# Substitutions in a minibinder against PTS sugar transporter subunit IIB

The target was PTS sugar transporter subunit IIB from Elusimicrobiota bacterium.

Target sequence: MIIFRVDDRLIHGQVVENWLAAFSINHIVVSSRAVVSDDMRKNIMKFSVPDGVLLDFIDPPDLSKFIFDNKKNYLVLFESLEDVFLSVESGVRIERLNLGGIHYAKGRNFSMGRVVFLSEAERNILKKLIDAGIDVYMQSIPQEASVKLRCDI

Starting binder: LEEIFKKYGFTEEEAQFLRTLFPGIKRLVEAYEADGTEESLEDAAFFRRAPARNFRALLRRRQ

Structure prediction before any mutation:
Amino acid sequence: MIIFRVDDRLIHGQVVENWLAAFSINHIVVSSRAVVSDDMRKNIMKFSVPDGVLLDFIDPPDLSKFIFDNKKNYLVLFESLEDVFLSVESGVRIERLNLGGIHYAKGRNFSMGRVVFLSEAERNILKKLIDAGIDVYMQSIPQEASVKLRCDI
Amino acid sequence: LEEIFKKYGFTEEEAQFLRTLFPGIKRLVEAYEADGTEESLEDAAFFRRAPARNFRALLRRRQ
Repeated sequence: MIIFRVDDRLIHGQVVENWLAAFSINHIVVSSRAVVSDDMRKNIMKFSVPDGVLLDFIDPPDLSKFIFDNKKNYLVLFESLEDVFLSVESGVRIERLNLGGIHYAKGRNFSMGRVVFLSEAERNILKKLIDAGIDVYMQSIPQEASVKLRCDI
Repeated sequence: LEEIFKKYGFTEEEAQFLRTLFPGIKRLVEAYEADGTEESLEDAAFFRRAPARNFRALLRRRQ
């Protein structure tokens, strides 16, 4: 089983305490251009993940080359919609995409909920992903009801 | 902290990397505490406890 999630905080309490347990995740793949070149962020994440959970960092264009083991439960974390788009363009097949958190920052003026704020560029990427047939849904934690996104965003 | 690195056989590269880890965590925690939302305060608490726990586990394994 593979869960694809966008979360601009990547590995934090919601992931470790909610998502890993709810889906018995035993392997996390972090796919972020910024993280693959940032040893400090990698180390913080390595020391935040529980024992027994594997952690890999993969540049988004290279994610299509990663071999998923069908006996494992994966959480694939993207830092941004741009990273998702690069992975999809490079050949990653995504049926469903969880929009877990894109927190407010300067330039993210399109609000879609409490934890999803988009720039104009990010909104355009999201439209392209939905138009390509990806089932995009907002859900911060597994106990929360999911909200499907439509092309008219 | 230097005595621990010598006792458990950390290389100088490993020790230097670990010396930078905890200040990085401190800066992250301070940023989330300054943001002040309930989610950010929960994340600050998470980052205070999880890396420290895993570092103590690392030390036990190297004994």

Every structure and binding outcome here was computed rather than measured.

## 1. Leu21Glu/Arg61Ala

Binder Leu21, on helix 2, lay against target Asn43, Ile44 and Phe47, while binder Arg61, on helix 3, formed a salt bridge with target Asp51. The binder bearing Leu21Glu/Arg61Ala was predicted to engage the target far less tightly than the starting design. No reliable pose emerged. Placing a carboxylate against a largely hydrophobic patch was probably costly, although removing the arginine may have contributed.

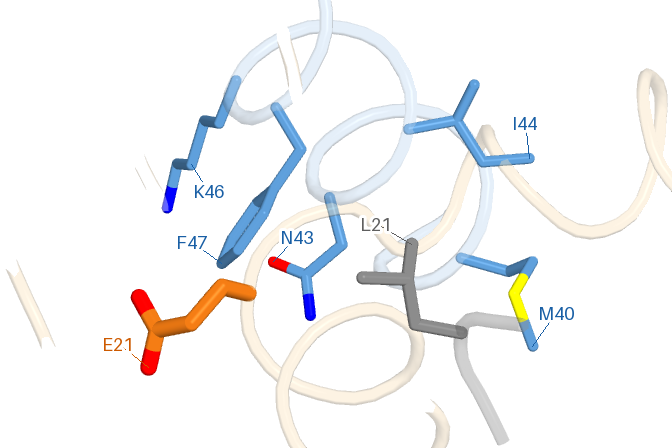
Leu21Glu overlaid on the parent pose near target Asn43, Ile44 and Phe47, with the old side chain gray, the new one orange and target residues blue. Throughout, dashed lines are the polar contacts of just the one model drawn; the text follows the consensus of the predictions, so the two can differ.

## 2. Gly24Ala/Tyr32Leu

On helix 2, binder Gly24 grazed target Met40 and Ile44, and binder Tyr32 rested on target Arg9. The modelled complex with this variant held together more tightly than the starting one, so it became the parent sequence. Ala24 packed against target Met40, and binder Phe22 reached target Phe47. Leu32 only brushed Arg9, and the salt bridge to target Asp51 disappeared. Alanine plausibly filled a small gap and steadied the helix, but neither substitution was tested alone.

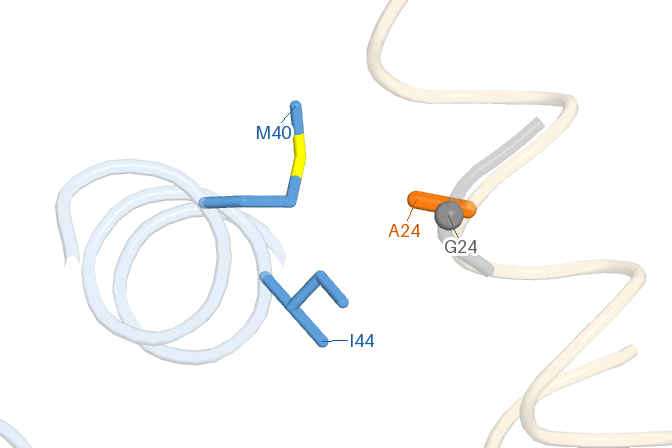
Gly24Ala beside target Met40 and Ile44.

## 3. Leu32Glu/Phe47Tyr/Asn54Tyr

Binder Leu32 skimmed target Arg9, and binder Phe47 sat against target His12 and Ile44. Binder Asn54 leaned on the target's own Phe47 and hydrogen-bonded to its backbone. Predicted engagement by this variant waned sharply, leaving no dependable pose. Tyrosine at 54 may have been too large to preserve the backbone bond, and the hydroxyl at 47 may have lacked a partner.

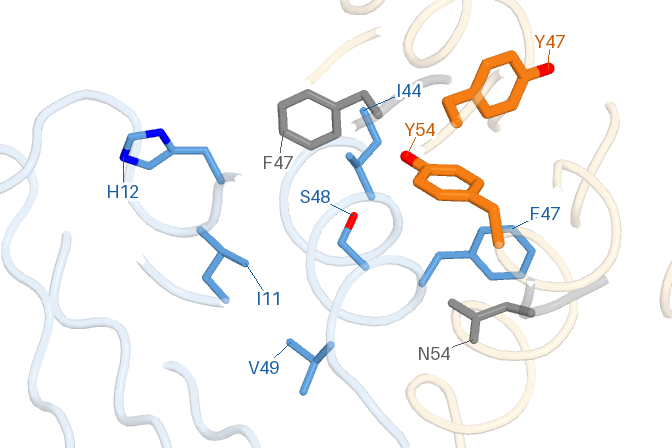
Asn54Tyr and Phe47Tyr overlaid on the parent pose near target His12, Ile44 and Phe47.

## 4. Phe17Pro/Asp43Glu

Binder Phe17 touched target Asn43. Binder Asp43, on helix 3, formed a salt bridge with target Arg9 and hydrogen bonds with target His12 and the Gly13 backbone. This variant was expected to bind about as well as the parent sequence, which was retained. Pro17 made no lasting contact, while Glu43 kept the salt bridge and packed on Arg9 and His12 without the hydrogen bonds. New packing of binder Phe47 and Ala50 on target Ser48 may have offset the losses.

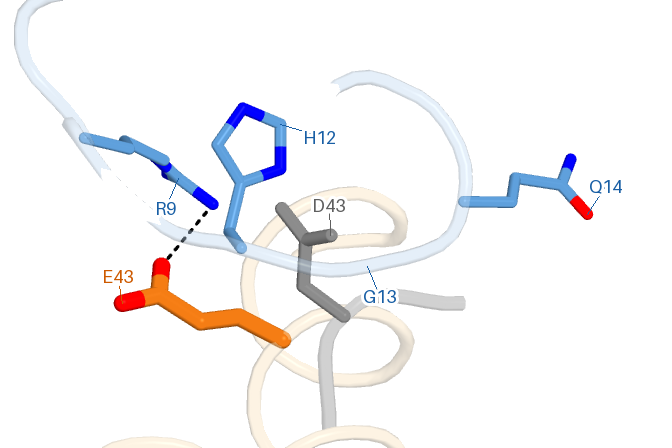
Asp43Glu beside target Arg9, His12 and Gly13.

## 5. Leu21Tyr/Arg53Thr

Binder Leu21 covered target Asn43, Ile44 and Phe47, whereas binder Arg53 hardly reached target Ser48. With Leu21Tyr/Arg53Thr, computed affinity fell steeply. Tyr21 kept Ile44 and Phe47 but lost Asn43, and Thr53 made no stable contact. Binder Phe22 came off target Phe47 as binder Phe17 and Leu58 moved onto it, suggesting that the larger ring forced a less favorable packing arrangement.

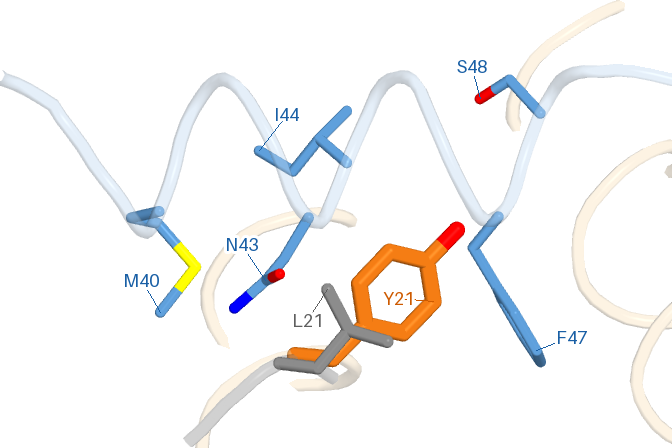
Leu21Tyr beside target Asn43, Ile44 and Phe47.

## 6. Ile25Val/Asp43Ser

Binder Ile25 pressed on target Ile44, and binder Asp43 linked target Arg9, His12 and Gly13. The predicted verdict on shortening both was much worse binding, with no trustworthy pose. Serine cannot supply the charge for a salt bridge and valine offers less hydrophobic surface, so the polar and nonpolar contacts may both have suffered.

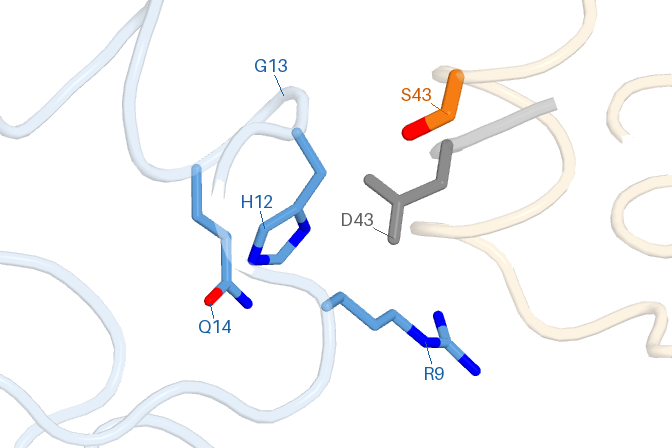
Asp43Ser overlaid on the parent pose near target Arg9, His12 and Gly13.

## 7. Leu32Lys/Ser40Gly

Both binder positions faced target Arg9, with Leu32 touching it lightly and Ser40 hydrogen-bonding to it. The binder bearing these substitutions was predicted to engage the target less tightly than the parent sequence. Gly40 lost the bond, and Lys32 stayed at the fringe. Binder Glu39 gained a salt bridge to Arg9, but binder Asp43 let go of target His12. Glycine may have loosened helix 3, and lysine may have been repelled by the arginine.

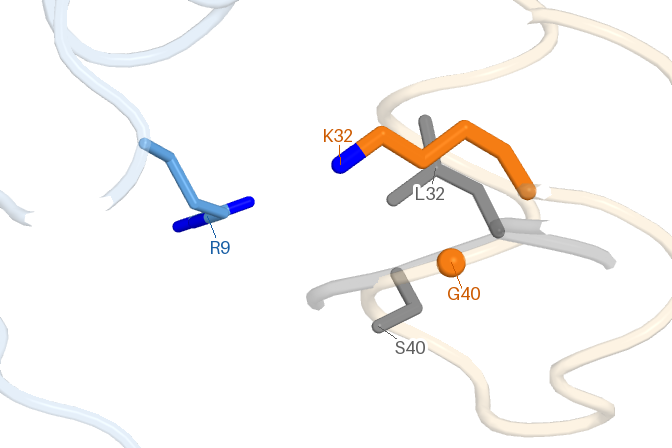
Leu32Lys and Ser40Gly beside target Arg9.

## 8. Leu21Ile/Phe47Ser

Binder Leu21 and Phe47 both contacted target Ile44, with the leucine also reaching target Asn43 and Phe47, and the ring target His12. This variant was expected to bind far less avidly than the parent sequence and could not be placed reliably. Serine removed a large hydrophobic surface, a likely cost, though isoleucine's different branching could also have mattered.

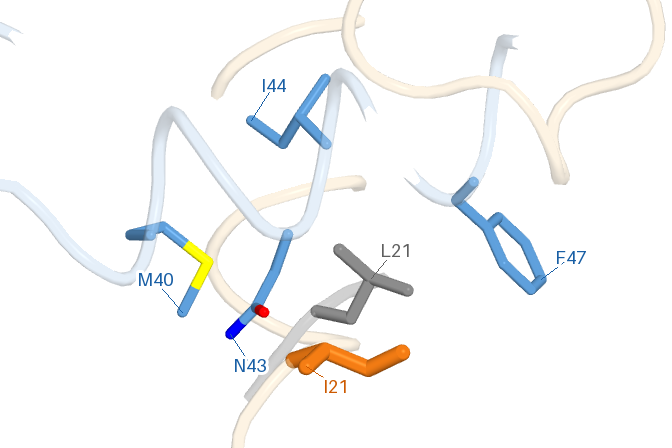
Leu21Ile overlaid on the parent pose near target Asn43, Ile44 and Phe47.

## 9. Leu21Arg/Arg49Gln

Binder Leu21 occupied the patch around target Ile44, and binder Arg49 paired with target Glu17. With Leu21Arg/Arg49Gln, modelled affinity dropped far below that of the parent sequence. The pose was uncertain, but a charge on the hydrophobic patch and the removal of a salt bridge were both plausible causes.

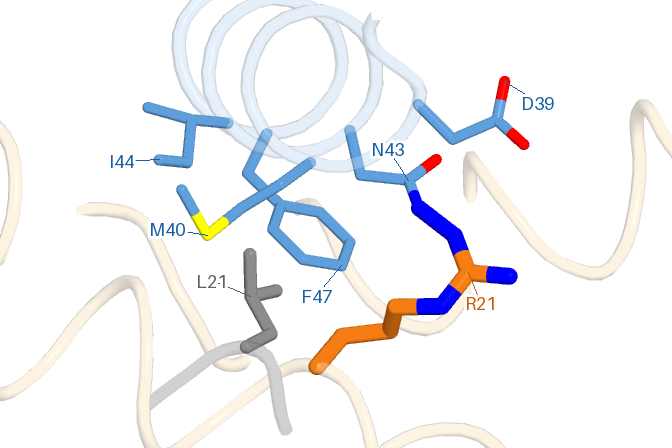
Leu21Arg beside target Met40, Asn43, Ile44 and Phe47.

## 10. Asp43Glu/Phe55Tyr

Binder Asp43 bonded to target Arg9, His12 and Gly13, while binder Phe55 just brushed target Phe47. The computed verdict was that binding worsened greatly. Glu43 again kept the salt bridge without the hydrogen bonds, Tyr55 had no persistent contact, and binder Ile25 left target Ile44. Because Asp43Glu was tolerated in variant 4, suspicion fell on Tyr55 or the combination, perhaps through altered packing between the binder's helices.

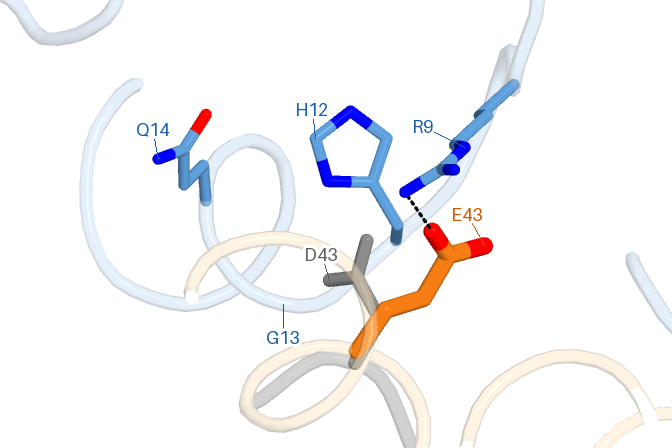
Asp43Glu with target Arg9, His12, Gly13 and Gln14.

## 11. Leu32Gln/Phe47Arg

Binder Leu32 lay at the edge of target Arg9, and binder Phe47 rested on target His12 and Ile44. The binder carrying this pair was predicted to hold the target far less tightly than the parent sequence, and no convincing pose appeared. Exchanging an aromatic ring for a charged chain beside Ile44 seemed the likelier cause, given how little position 32 touched.

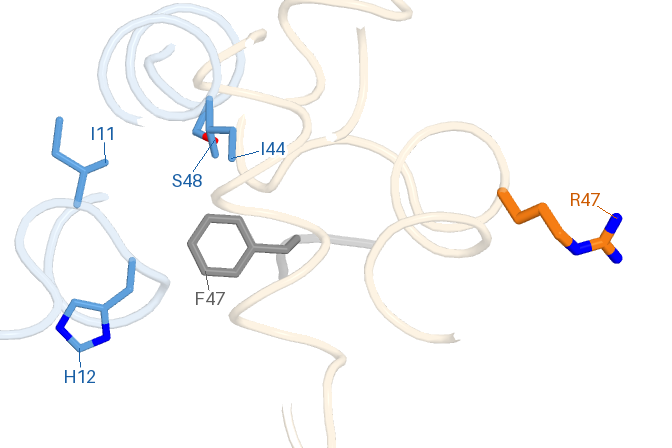
Phe47Arg overlaid on the parent pose near target His12, Ile44 and Ser48.

## 12. Ala24Leu/Phe47Val

Binder Ala24 fitted against target Met40, and binder Phe47 spanned target His12 and Ile44. The complex with this variant was computed to be much weaker than the parent complex, with no settled pose. Leucine may have overfilled a space suited to a methyl group, while valine probably lacked the ring's reach.

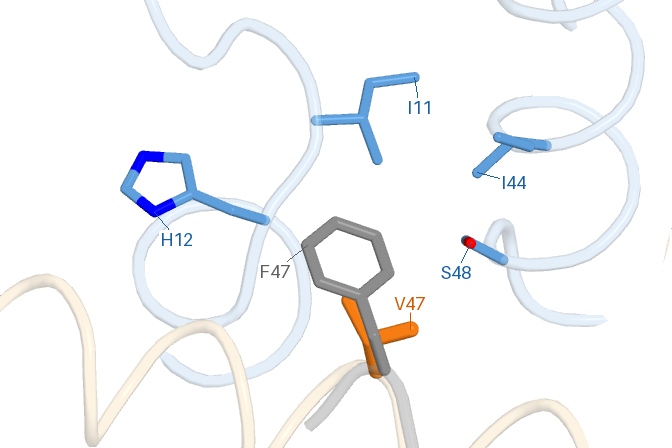
Phe47Val overlaid on the parent pose near target His12, Ile44 and Ser48.

## 13. Phe47Trp/Arg48Lys

Binder Phe47 contacted target His12 and Ile44, while its neighbor Arg48 had no regular partner on the target. Predicted engagement intensified, and this variant became the parent sequence. Trp47 packed on target Ile44 and Ser48, and Lys48 stayed off the interface. Binder Ala50 gained contact with Ser48 and binder Asn54 bonded to the target Val49 backbone, although binder Asp43 lost its bond to target Gly13. The larger ring may have reseated helix 3, but an indirect effect of lysine could not be excluded.

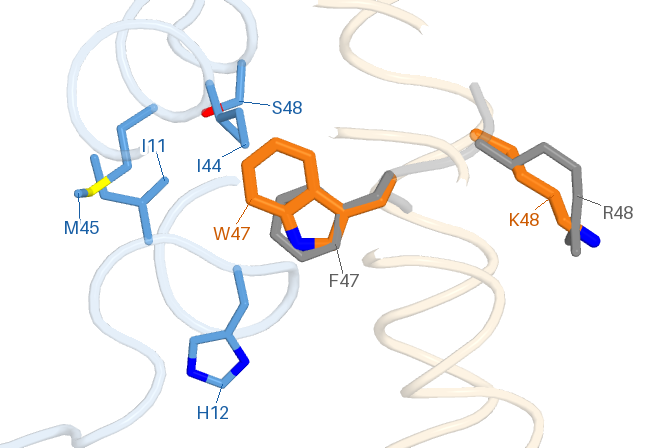
Phe47Trp and Arg48Lys with target His12, Ile44 and Ser48.

## 14. Leu18Tyr/Trp47Phe/Pro51Ser

Binder Leu18 and Pro51 both lay against target Phe47, and binder Trp47 covered target Ile44 and Ser48. This variant was expected to bind more avidly than the parent sequence and replaced it. Tyr18 kept the contact with target Phe47, which Ser51 only grazed. The restored binder Phe47 rested on Ser48, and binder Glu39 added packing on target Arg9. An aromatic pairing at 18 or the removal of proline from helix 3 could have helped, but their effects were not separated.

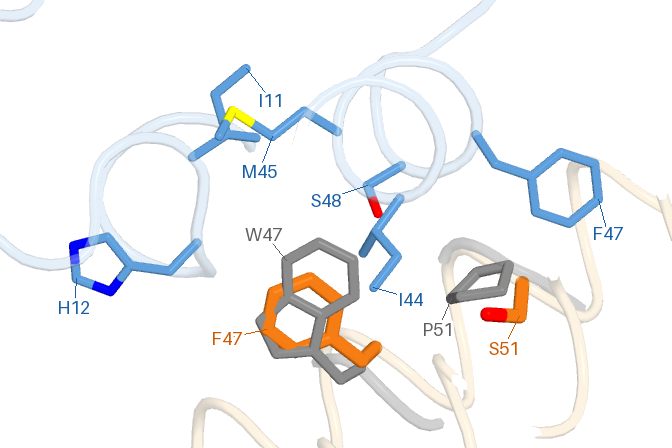
Trp47Phe and Pro51Ser with target Ile44, Phe47 and Ser48.

## 15. Leu21Trp/Asp35His/Ser51Val

Binder Leu21 nestled among target Asn43, Ile44 and Phe47. Binder Asp35 and Ser51 lightly touched target Arg9 and Phe47, respectively. With these substitutions, predicted affinity fell sharply. Trp21 traded Asn43 for target Met40, and neither His35 nor Val51 held a contact. Binder Phe22 lost target Phe47 and binder Phe47 lost target Ser48, so the bulky indole may have wedged its neighbors away.

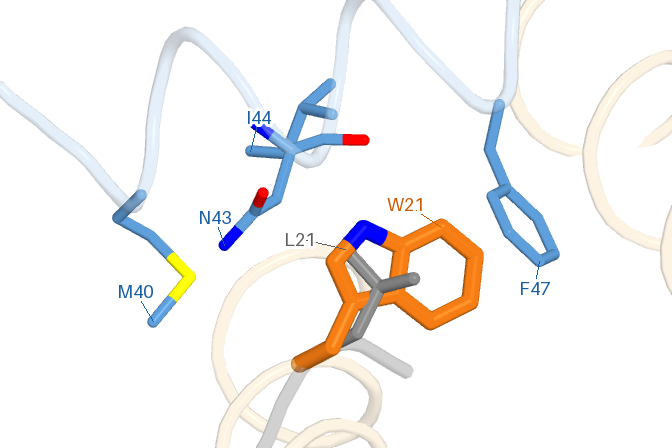
Leu21Trp beside target Met40, Asn43, Ile44 and Phe47.

## 16. Tyr18Leu/Phe47His/Ser51Lys

Binder Tyr18 and, more faintly, Ser51 touched target Phe47, while binder Phe47 met target Ser48. The modelled verdict was far poorer binding than with the parent sequence. Leu18 lost its contact, His47 hydrogen-bonded to Ser48, and Lys51 remained marginal. Binder Glu39 lost packing, and binder Asn54 lost its bond to target Val49. The new polar bond apparently could not repay those losses.

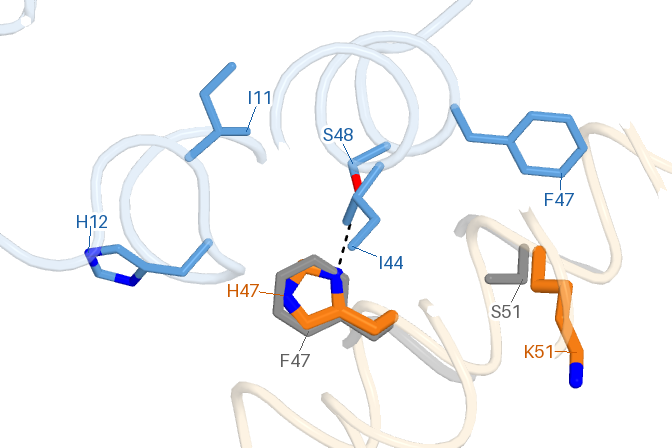
Phe47His and Ser51Lys with target Ile44, Phe47 and Ser48.

## 17. Glu39Trp/Phe46Thr/Asn54Leu

Along helix 3, binder Glu39 contacted target Arg9 and His103, and binder Phe46 lay among target His12, Gly13, Val16, Glu17 and Ser48. Binder Asn54 bonded to the backbone of target Phe47 and Val49. Computed engagement waned severely, and no credible pose remained. Threonine probably left the ring's space unfilled and leucine's side chain cannot hydrogen-bond, but any of the three substitutions could have been responsible.

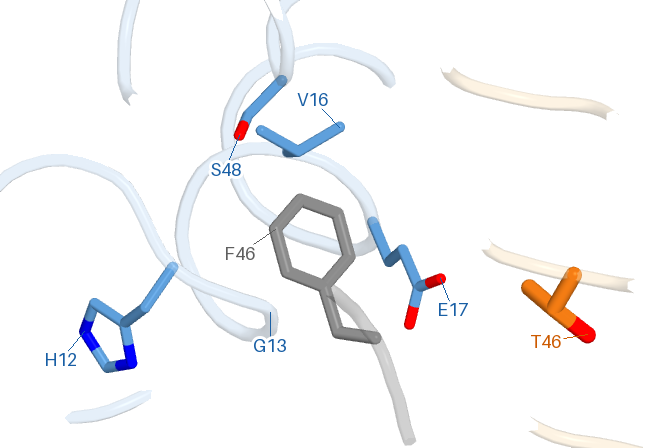
Phe46Thr overlaid on the parent pose near target His12, Gly13, Val16 and Glu17.

## 18. Leu28Trp/Glu39Thr

Binder Leu28 scarcely reached target Ile44, while binder Glu39 packed on target Arg9 and His103 and hydrogen-bonded to the latter. This variant was expected to bind about as well as the parent sequence, which stayed in place. Trp28 settled on Ile44, Thr39 kept only Arg9, and binder Ile25 replaced Tyr18 against target Phe47. Added hydrophobic contact may have balanced the loss of His103.

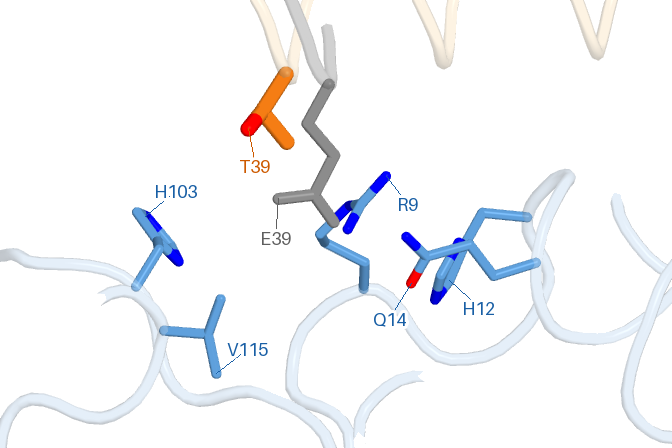
Glu39Thr with target Arg9, Gln14 and His103.

## 19. Asp43Asn/Arg53Met

Binder Asp43 held target Arg9, His12 and the Gly13 backbone, while binder Arg53 skirted target Ser48, Val49 and Pro50. The binder bearing Asp43Asn/Arg53Met was predicted to engage the target less tightly than the parent sequence. Asn43 only brushed Arg9 and His12, and Met53 found no lasting partner. Since asparagine is close to aspartate in size, the missing charge was the likeliest explanation, although Arg53Met may have contributed.

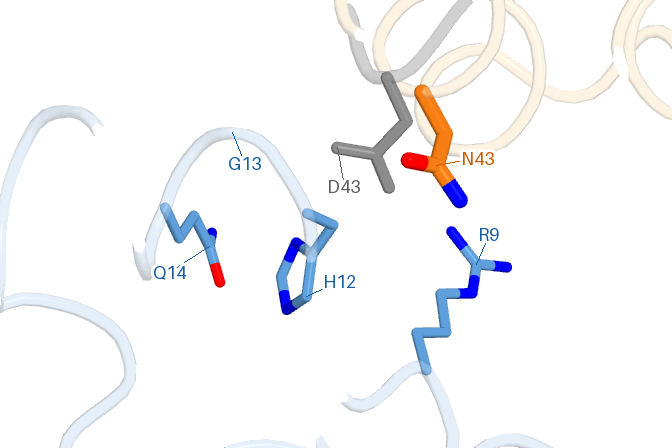
Asp43Asn beside target Arg9, His12 and Gly13.

## What the predictions favored

The best design was variant 14, which carried Leu18Tyr/Gly24Ala/Tyr32Leu/Arg48Lys/Pro51Ser relative to the start. It had a confidently modelled interface and was predicted to bind far better than the starting design.

Final binder: LEEIFKKYGFTEEEAQFYRTLFPAIKRLVEALEADGTEESLEDAAFFKRASARNFRALLRRRQ

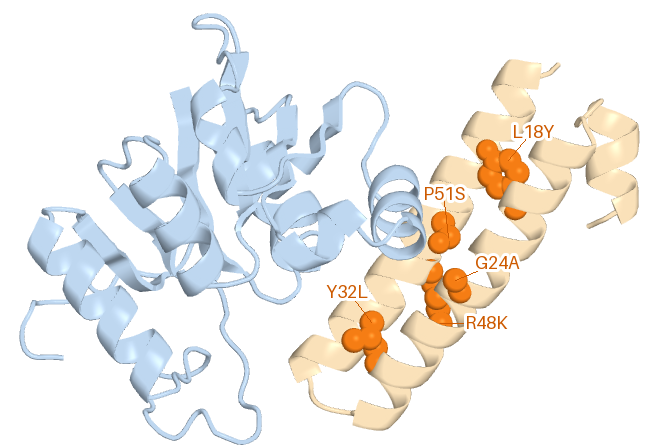
The final complex, with the target pale blue, the binder pale orange and side chains that differ from the start as orange spheres.

On helix 2, the predictions favored closely fitted hydrophobic side chains over target Met40, Ile44 and Phe47. Binder Leu21 was central, supported by a small Ala24, by Ile25 and by the rings of Tyr18 and Phe22. Every variant that replaced Leu21 fared far worse, although each also carried other substitutions.

On helix 3, they favored a large, mostly nonpolar ring at binder position 47, either phenylalanine or tryptophan, and an acid at 43 facing target Arg9. Aspartate there also made hydrogen bonds that glutamate did not. The best design also kept binder Phe46 against target His12 and Val16, Ser40 bonded to target Arg9, Arg49 paired with target Glu17, and Asn54 bonded to the target backbone, though none was tested alone.

The changes to avoid, on these predictions, were charge or extra bulk at binder position 21, small or more polar side chains at 47, loss of the negative charge at 43, and combinations that stripped helix 3 of its packing and hydrogen bonds.